A binder for this cytosolic protein from Falsibacillus had to cover aromatic and aliphatic side chains on a helix and the neighbouring strands, while accommodating the charged and hydroxyl groups scattered among them. Burying nonpolar surface is generally favourable, but a polar group stripped of water needs a new partner. All structures were computed, and each change in binding reflects how a structure prediction model rated the variant's interface, with nothing measured.

The target sequence was: MSFFGRVLQRFQHQCETSEHHIDPSLETHYYRTSFDKAYEAVGQLFSKDVYEAVSHSKEHGEWGFMKKGSEPFFIIASVVTVRPFETAVDFKLTYEKTKVTGPYPSMKNEIISFYRELDKILPYLGKK

The starting minibinder, of 74 residues, was: MTEFQRKRRDAYQIALFVIMKLSFKKREGEPLGVSEKDVEAFLDYMKRQRDKGYLTEKAKEEQKEKFLSLVASQ

Structure prediction before any mutation:
């Protein structure tokens, strides 16, 4: 399997949020705010030293961070405005080490924490 | 989210994930394991996504530069 094929395969099997997720704690959060404000707020959420910025694209509404530590993981945050002042934020976390069944509960707890903090700084509308 | 919005998100996320994985390997001192064939495949992938409108020209060029820089240190 090629490097690119291995990357695509791993990309599909991590902890992520989605609309109508079977786990209610991983359902997408919506905020009554503009795209610009939501995108900026997500960036500020990860300004702590434990996070390393890897790449971002405002025109795509994407941020990429790596959480440092002995068991690092990747964080992809997506910001999508579906209607004026109705903006969704989604997270996808992937564990980089070789533990296949690894830290799903830990990654889920991180997402819950991200949303808890984001809900404090953006006007929360609800889950979908 | 529309299907177009989802495809745009996915296109950037895949390119981003490639960059993140290579950045991690370089930081850990691991061999990148990227052949010339892999380089061609990734650049072609990004070009196709741009041509389909799922990746902006700016994002494609930025990710291309990061990718080539990482591979050059292999």
């Amino acid at each position: 399997m090629s490097f690119f094929g291995r990357v695509l395969q791993r990309f599909q099997h991590q902890c992520e949020t989605s609309e109508h997720h079977i786990d209610p704690s991983l359902e997408t959060h919506y905020y009554r705010t503009s795209f610009d404000k939501a995108y900026e707020a997500v960036g500020q959420l990860f300004s702590k030293d434990v996070y390393e910025a890897v790449s971002h694209s405002k025109e795509h509404g994407e941020w990429g961070f790596m959480k440092k530590g002995s068991e690092p993981f990747f964080i992809i945050a997506s910001v999508v405005t579906v209607r004026p002042f109705e903006t969704a934020v989604d997270f996808k976390l992937t564990y980089e080490k070789t533990k296949v069944t690894g830290p799903y509960p830990s990654m889920k707890n991180e997402i819950i924490s991200f949303y808890r903090e984001l809900d404090k700084i953006l006007p929360y509308l609800g889950k979908k | 989210m529309t299907e177009f919005q989802r495809k745009r998100r996915d296109a950037y996320q895949i390119a981003l994930f490639v960059i993140m994985k290579l950045s991690f390997k370089k930081r850990e001192g691991e061999p990148l394991g990227v052949s010339e064939k892999d380089v061609e495949a990734f650049l072609d992938y990004m070009k196709r996504q741009r041509d389909k409108g799922y990746l902006t020209e700016k994002a494609k060029e930025e990710q291309k530069e990061k990718f080539l820089s990482l591979v050059a240190s292999q």

The binder's first helix supplied most of the interface, with support from two further helices and the loops. Each step made one substitution in the running best, initially this design.

The first step, A59L, altered a third-helix alanine that only grazed target S57, E59 and H60. By the model, the variant was far less likely to bind. Leucine packed against S57 and H60, but binder Y12 and T56 lost hydrogen bonds to target H56 and H60, respectively, suggesting that its bulk displaced these neighbours.

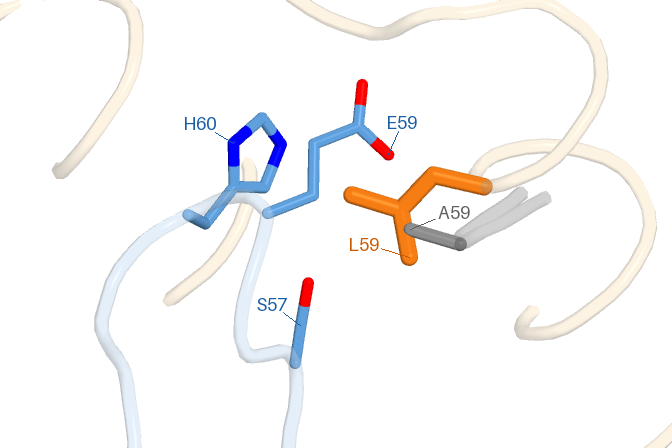
A59L beside target S57, E59 and H60, with the old side chain gray, the new one orange and target residues blue. The close-ups each come from a single predicted structure, whose polar contacts are dashed; the text follows the consensus of the predictions, so the two can differ.

F17W enlarged a first-helix ring lying against target V7, R10, F11, F74 and T94. This was expected to hurt. Tryptophan kept all these partners except R10, and may have been too broad to sit as well among them.

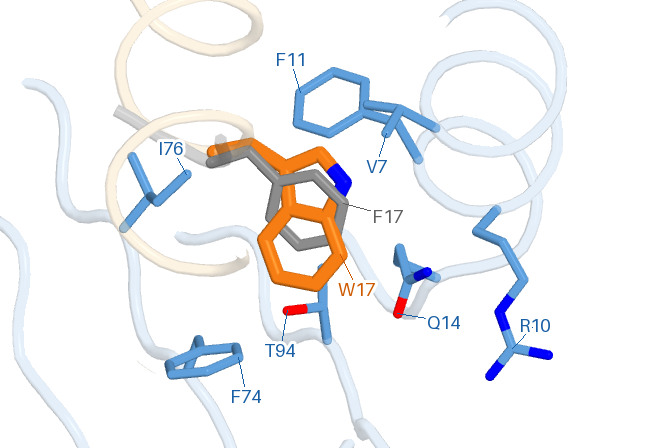
F17W among target V7, R10, F11, F74 and T94.

In the second helix, F42W replaced a ring resting on target F4. The model made this variant more likely to bind, and it became the running best. Tryptophan still met F4, while binder M20 gained target F65 and binder K21 gained V7. Other contacts lapsed, so the benefit may have come from a small resettling of the interface.

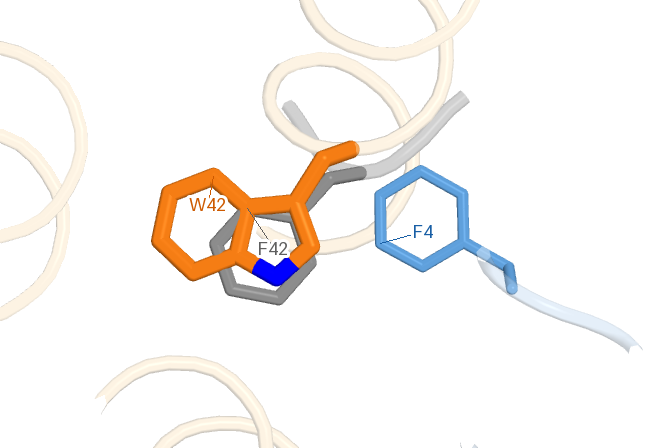
F42W beside target F4.

F24Y added a hydroxyl to a first-helix ring touching target P72, F74 and E96. Predicted binding became less likely. Tyrosine retained those partners and added M66, but binder Q13 lost its hydrogen bond to target E62, a distant cost that perhaps outweighed the local gain.

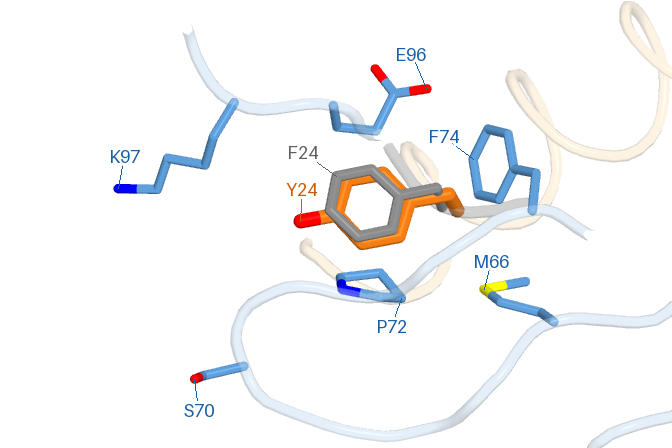
F24Y with target M66, P72, F74 and E96.

L32I changed a loop residue in marginal contact with target F3. The prediction was essentially unchanged, and leucine stayed. Isoleucine made no lasting target contact, consistent with a peripheral position.

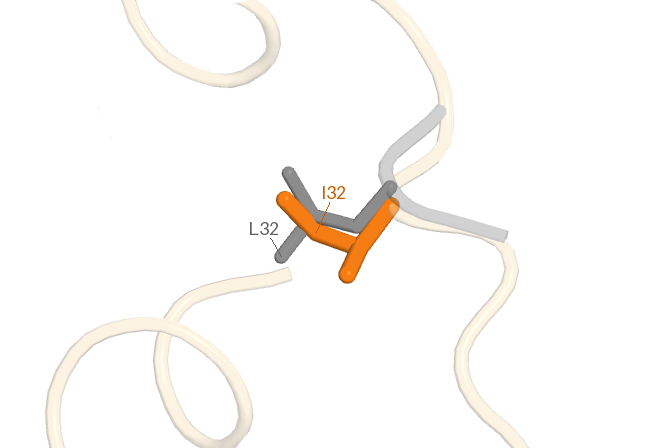
L32I, with no target residue near enough to be drawn.

Nearby, V34R put a charge where valine had packed against target F3. It was expected neither to help nor to hurt, and was not kept. Arginine found no stable partner, suggesting that the valine contact was dispensable.

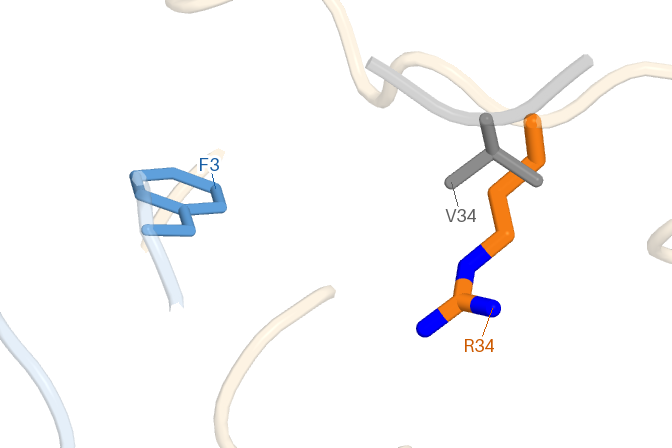
V34R beside target F3.

R8M removed the charge from a first-helix residue that lay against target H60. The modelled variant was less likely to bind. Methionine scarcely reached H60, and the hydrogen bond between binder Q13 and target E62 disappeared. Arginine may have helped hold the helix over this polar patch.

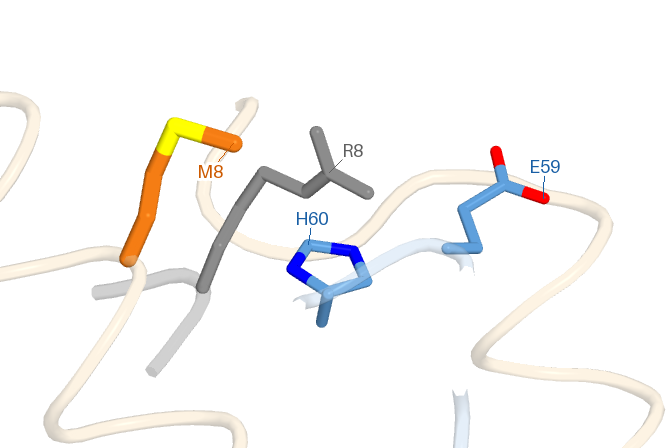
R8M near target E59 and H60.

G33L gave a side chain to a loop glycine that brushed target F3 and R6. The substitution was expected to hurt badly. Leucine engaged neither residue more closely, while binder Y12 and Q13 lost hydrogen bonds to target H56 and E62. New contacts at the binder's amino terminus suggested that the whole binder had shifted.

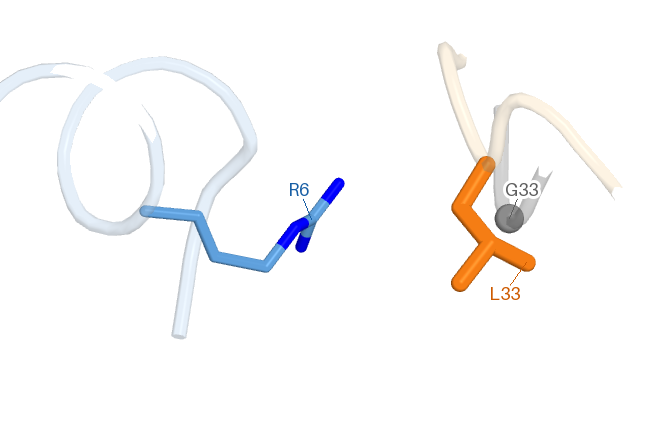
G33L near target R6.

F17L put a smaller, aliphatic side chain in place of the ring contacting target V7, R10, F11, F74 and T94. Binding was about as likely by the model, so phenylalanine remained. Leucine settled against target L8, F11 and I76. This hydrophobic patch apparently accepted a smaller occupant more readily than a larger one.

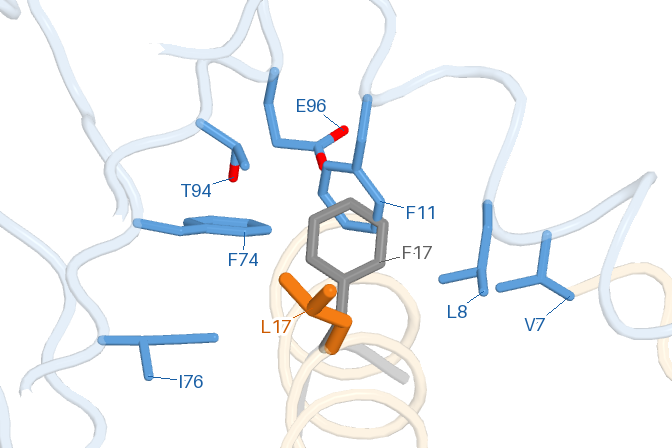
F17L among target V7, L8, F11, F74 and I76.

G33D introduced an acid at the loop glycine bordering target F3 and R6. The predicted chance of binding hardly moved, and glycine was retained. The new residue formed a backbone hydrogen bond with R6. Glycine thus seemed inessential, and leucine's bulk or hydrophobicity the likelier cause of the earlier penalty.

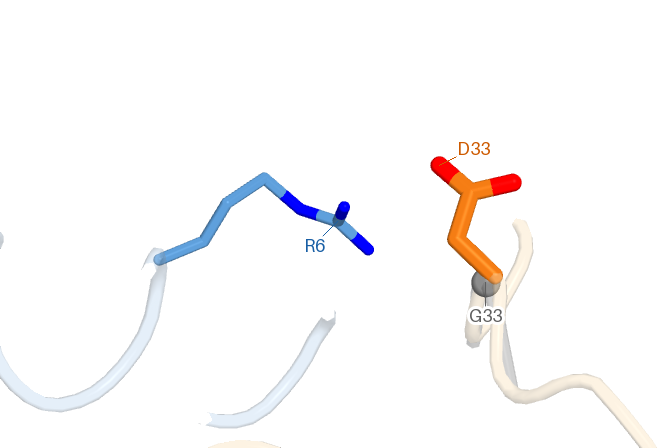
G33D near target R6.

R9N shortened and neutralised a first-helix arginine in loose contact with target E62, S78 and D90. The variant was far less likely to bind, and the model could not place it reliably, leaving no contacts to interpret. A long cation near these acids may have mattered more than its sparse contacts implied, and asparagine also tends to destabilise helices.

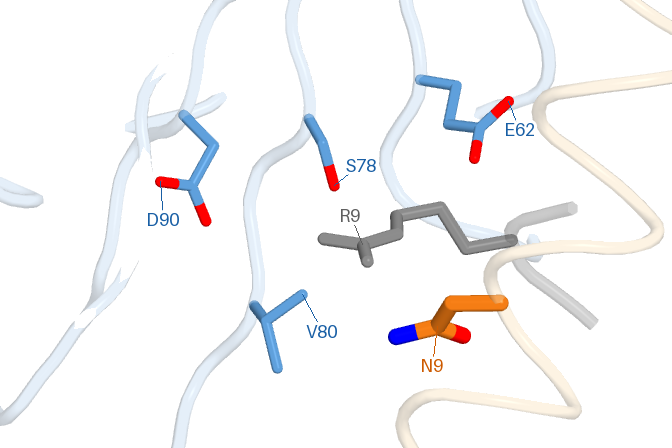
R9N with target E62, S78, V80 and D90.

Q13S trimmed a first-helix glutamine that hydrogen-bonded to target E62, S78 and K92 and packed against F11, E62 and I76. Shortening it was expected to hurt. Serine preserved the E62 bond and the contacts with F11 and I76, but presumably lacked the reach to bridge to S78 and K92 as well.

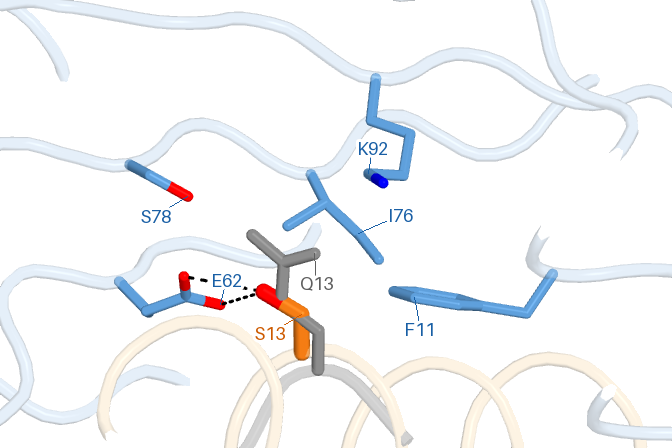
Q13S among target F11, E62, I76, S78 and K92.

D10E lengthened a first-helix acid that had no persistent target contact. By the model, binding became more likely, and the substitution joined W42 in the running best. Glutamate only skimmed target F11, so the contacts did not explain the gain, although its greater helix propensity may have contributed.

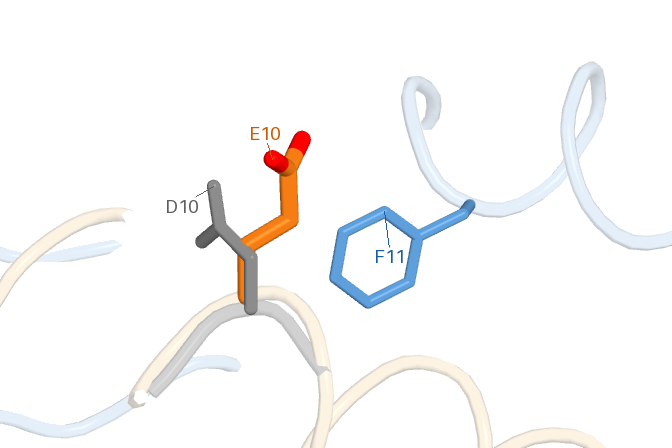
D10E near target F11.

W42M exchanged the second-helix tryptophan on target F4 for a flexible thioether. This was expected to help, and was carried forward with E10. Methionine touched both F3 and F4, and binder I14 moved from target F11 to F4. An adaptable chain probably fitted these adjacent rings better than either aromatic residue had.

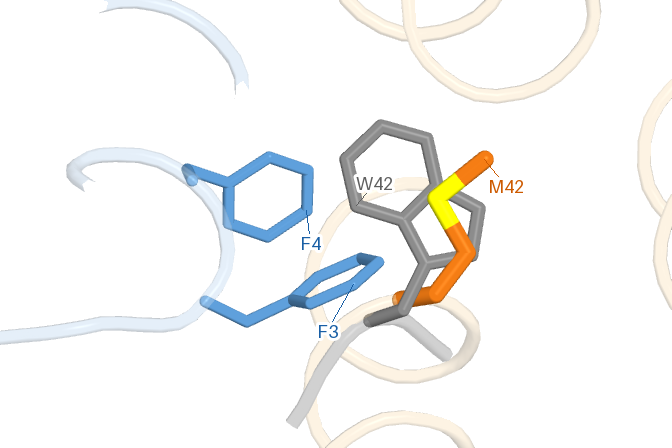
W42M beside target F3 and F4.

K58D reversed the charge of a third-helix lysine resting against target E59. The model found binding about equally likely, and lysine stayed. Aspartate brought like charges together, but any repulsion may have been offset as binder R8 gained a backbone hydrogen bond with target H60 and binder K66 packed against V54 and S55.

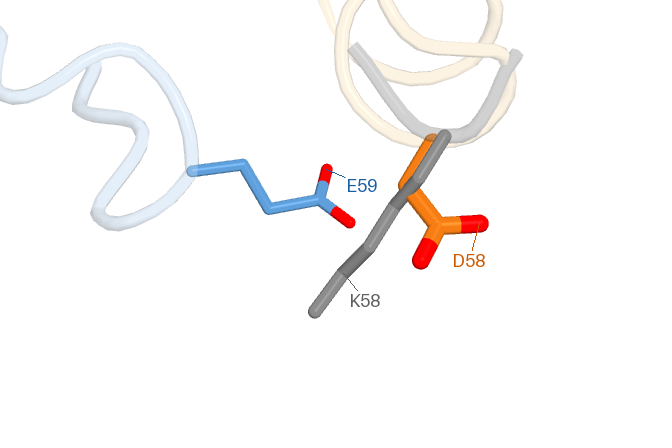
K58D beside target E59.

Q13D placed an acid where glutamine bridged target E62, S78 and K92. The result was less likely to bind, according to the model. Aspartate kept the I76 contact and formed a salt bridge with K92, but sat close to the negative E62. As with serine, a shorter side chain seemed unable to replace glutamine's hydrogen bonds.

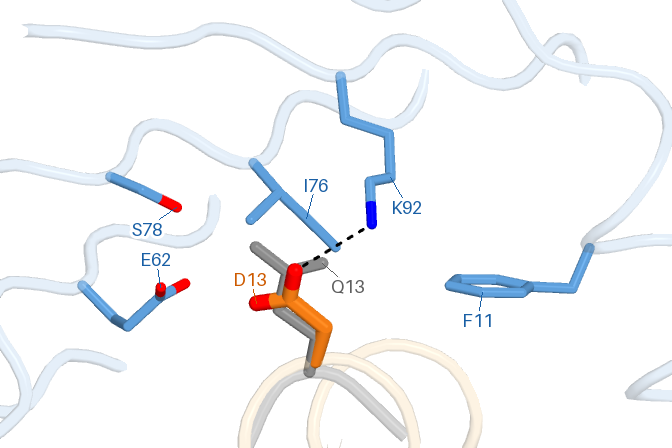
Q13D among target F11, E62, I76, S78 and K92.

The best design overall carried D10E and F42M relative to the start. By the model it was far more likely to bind than the starting design, and its interface was predicted with confidence.

Its sequence was: MTEFQRKRREAYQIALFVIMKLSFKKREGEPLGVSEKDVEAMLDYMKRQRDKGYLTEKAKEEQKEKFLSLVASQ

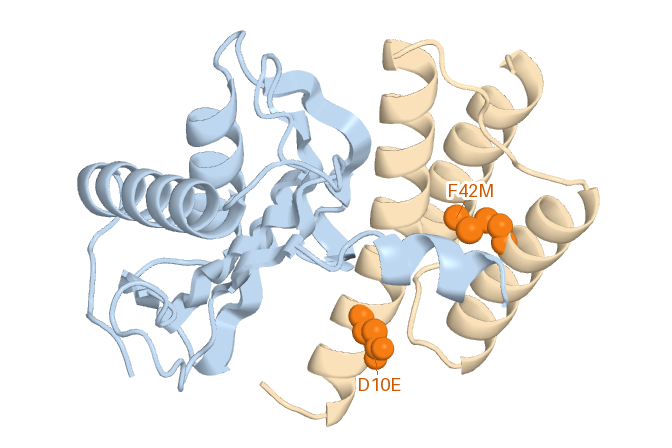
The final complex, with the target pale blue, the binder pale orange and the side chains changed by D10E and F42M as orange spheres.

The predictions favoured a first helix that matched a polar stretch and a hydrophobic stretch to the corresponding parts of the target. The polar stretch called for long side chains. In the final model, binder R8 met target E59 and H60, R9 formed salt bridges with E62 and D90, and Q13 linked E62, S78 and K92. Binder Y12, never varied, hydrogen-bonded to target S55 and the H56 backbone.

Further along, binder L16, F17, M20 and F24 covered the target's strands, with phenylalanine or leucine suiting position 17. Target F3 and F4 were best served by methionine at binder position 42, and glutamate was preferred to aspartate at position 10. The predictions argued against replacing the binder's arginines at 8 and 9 with neutral residues, shortening Q13, enlarging F17, adding a hydroxyl to F24, or putting leucine at G33 or A59. Extra packing was generally a poor exchange when it cost the interface its existing hydrogen bonds.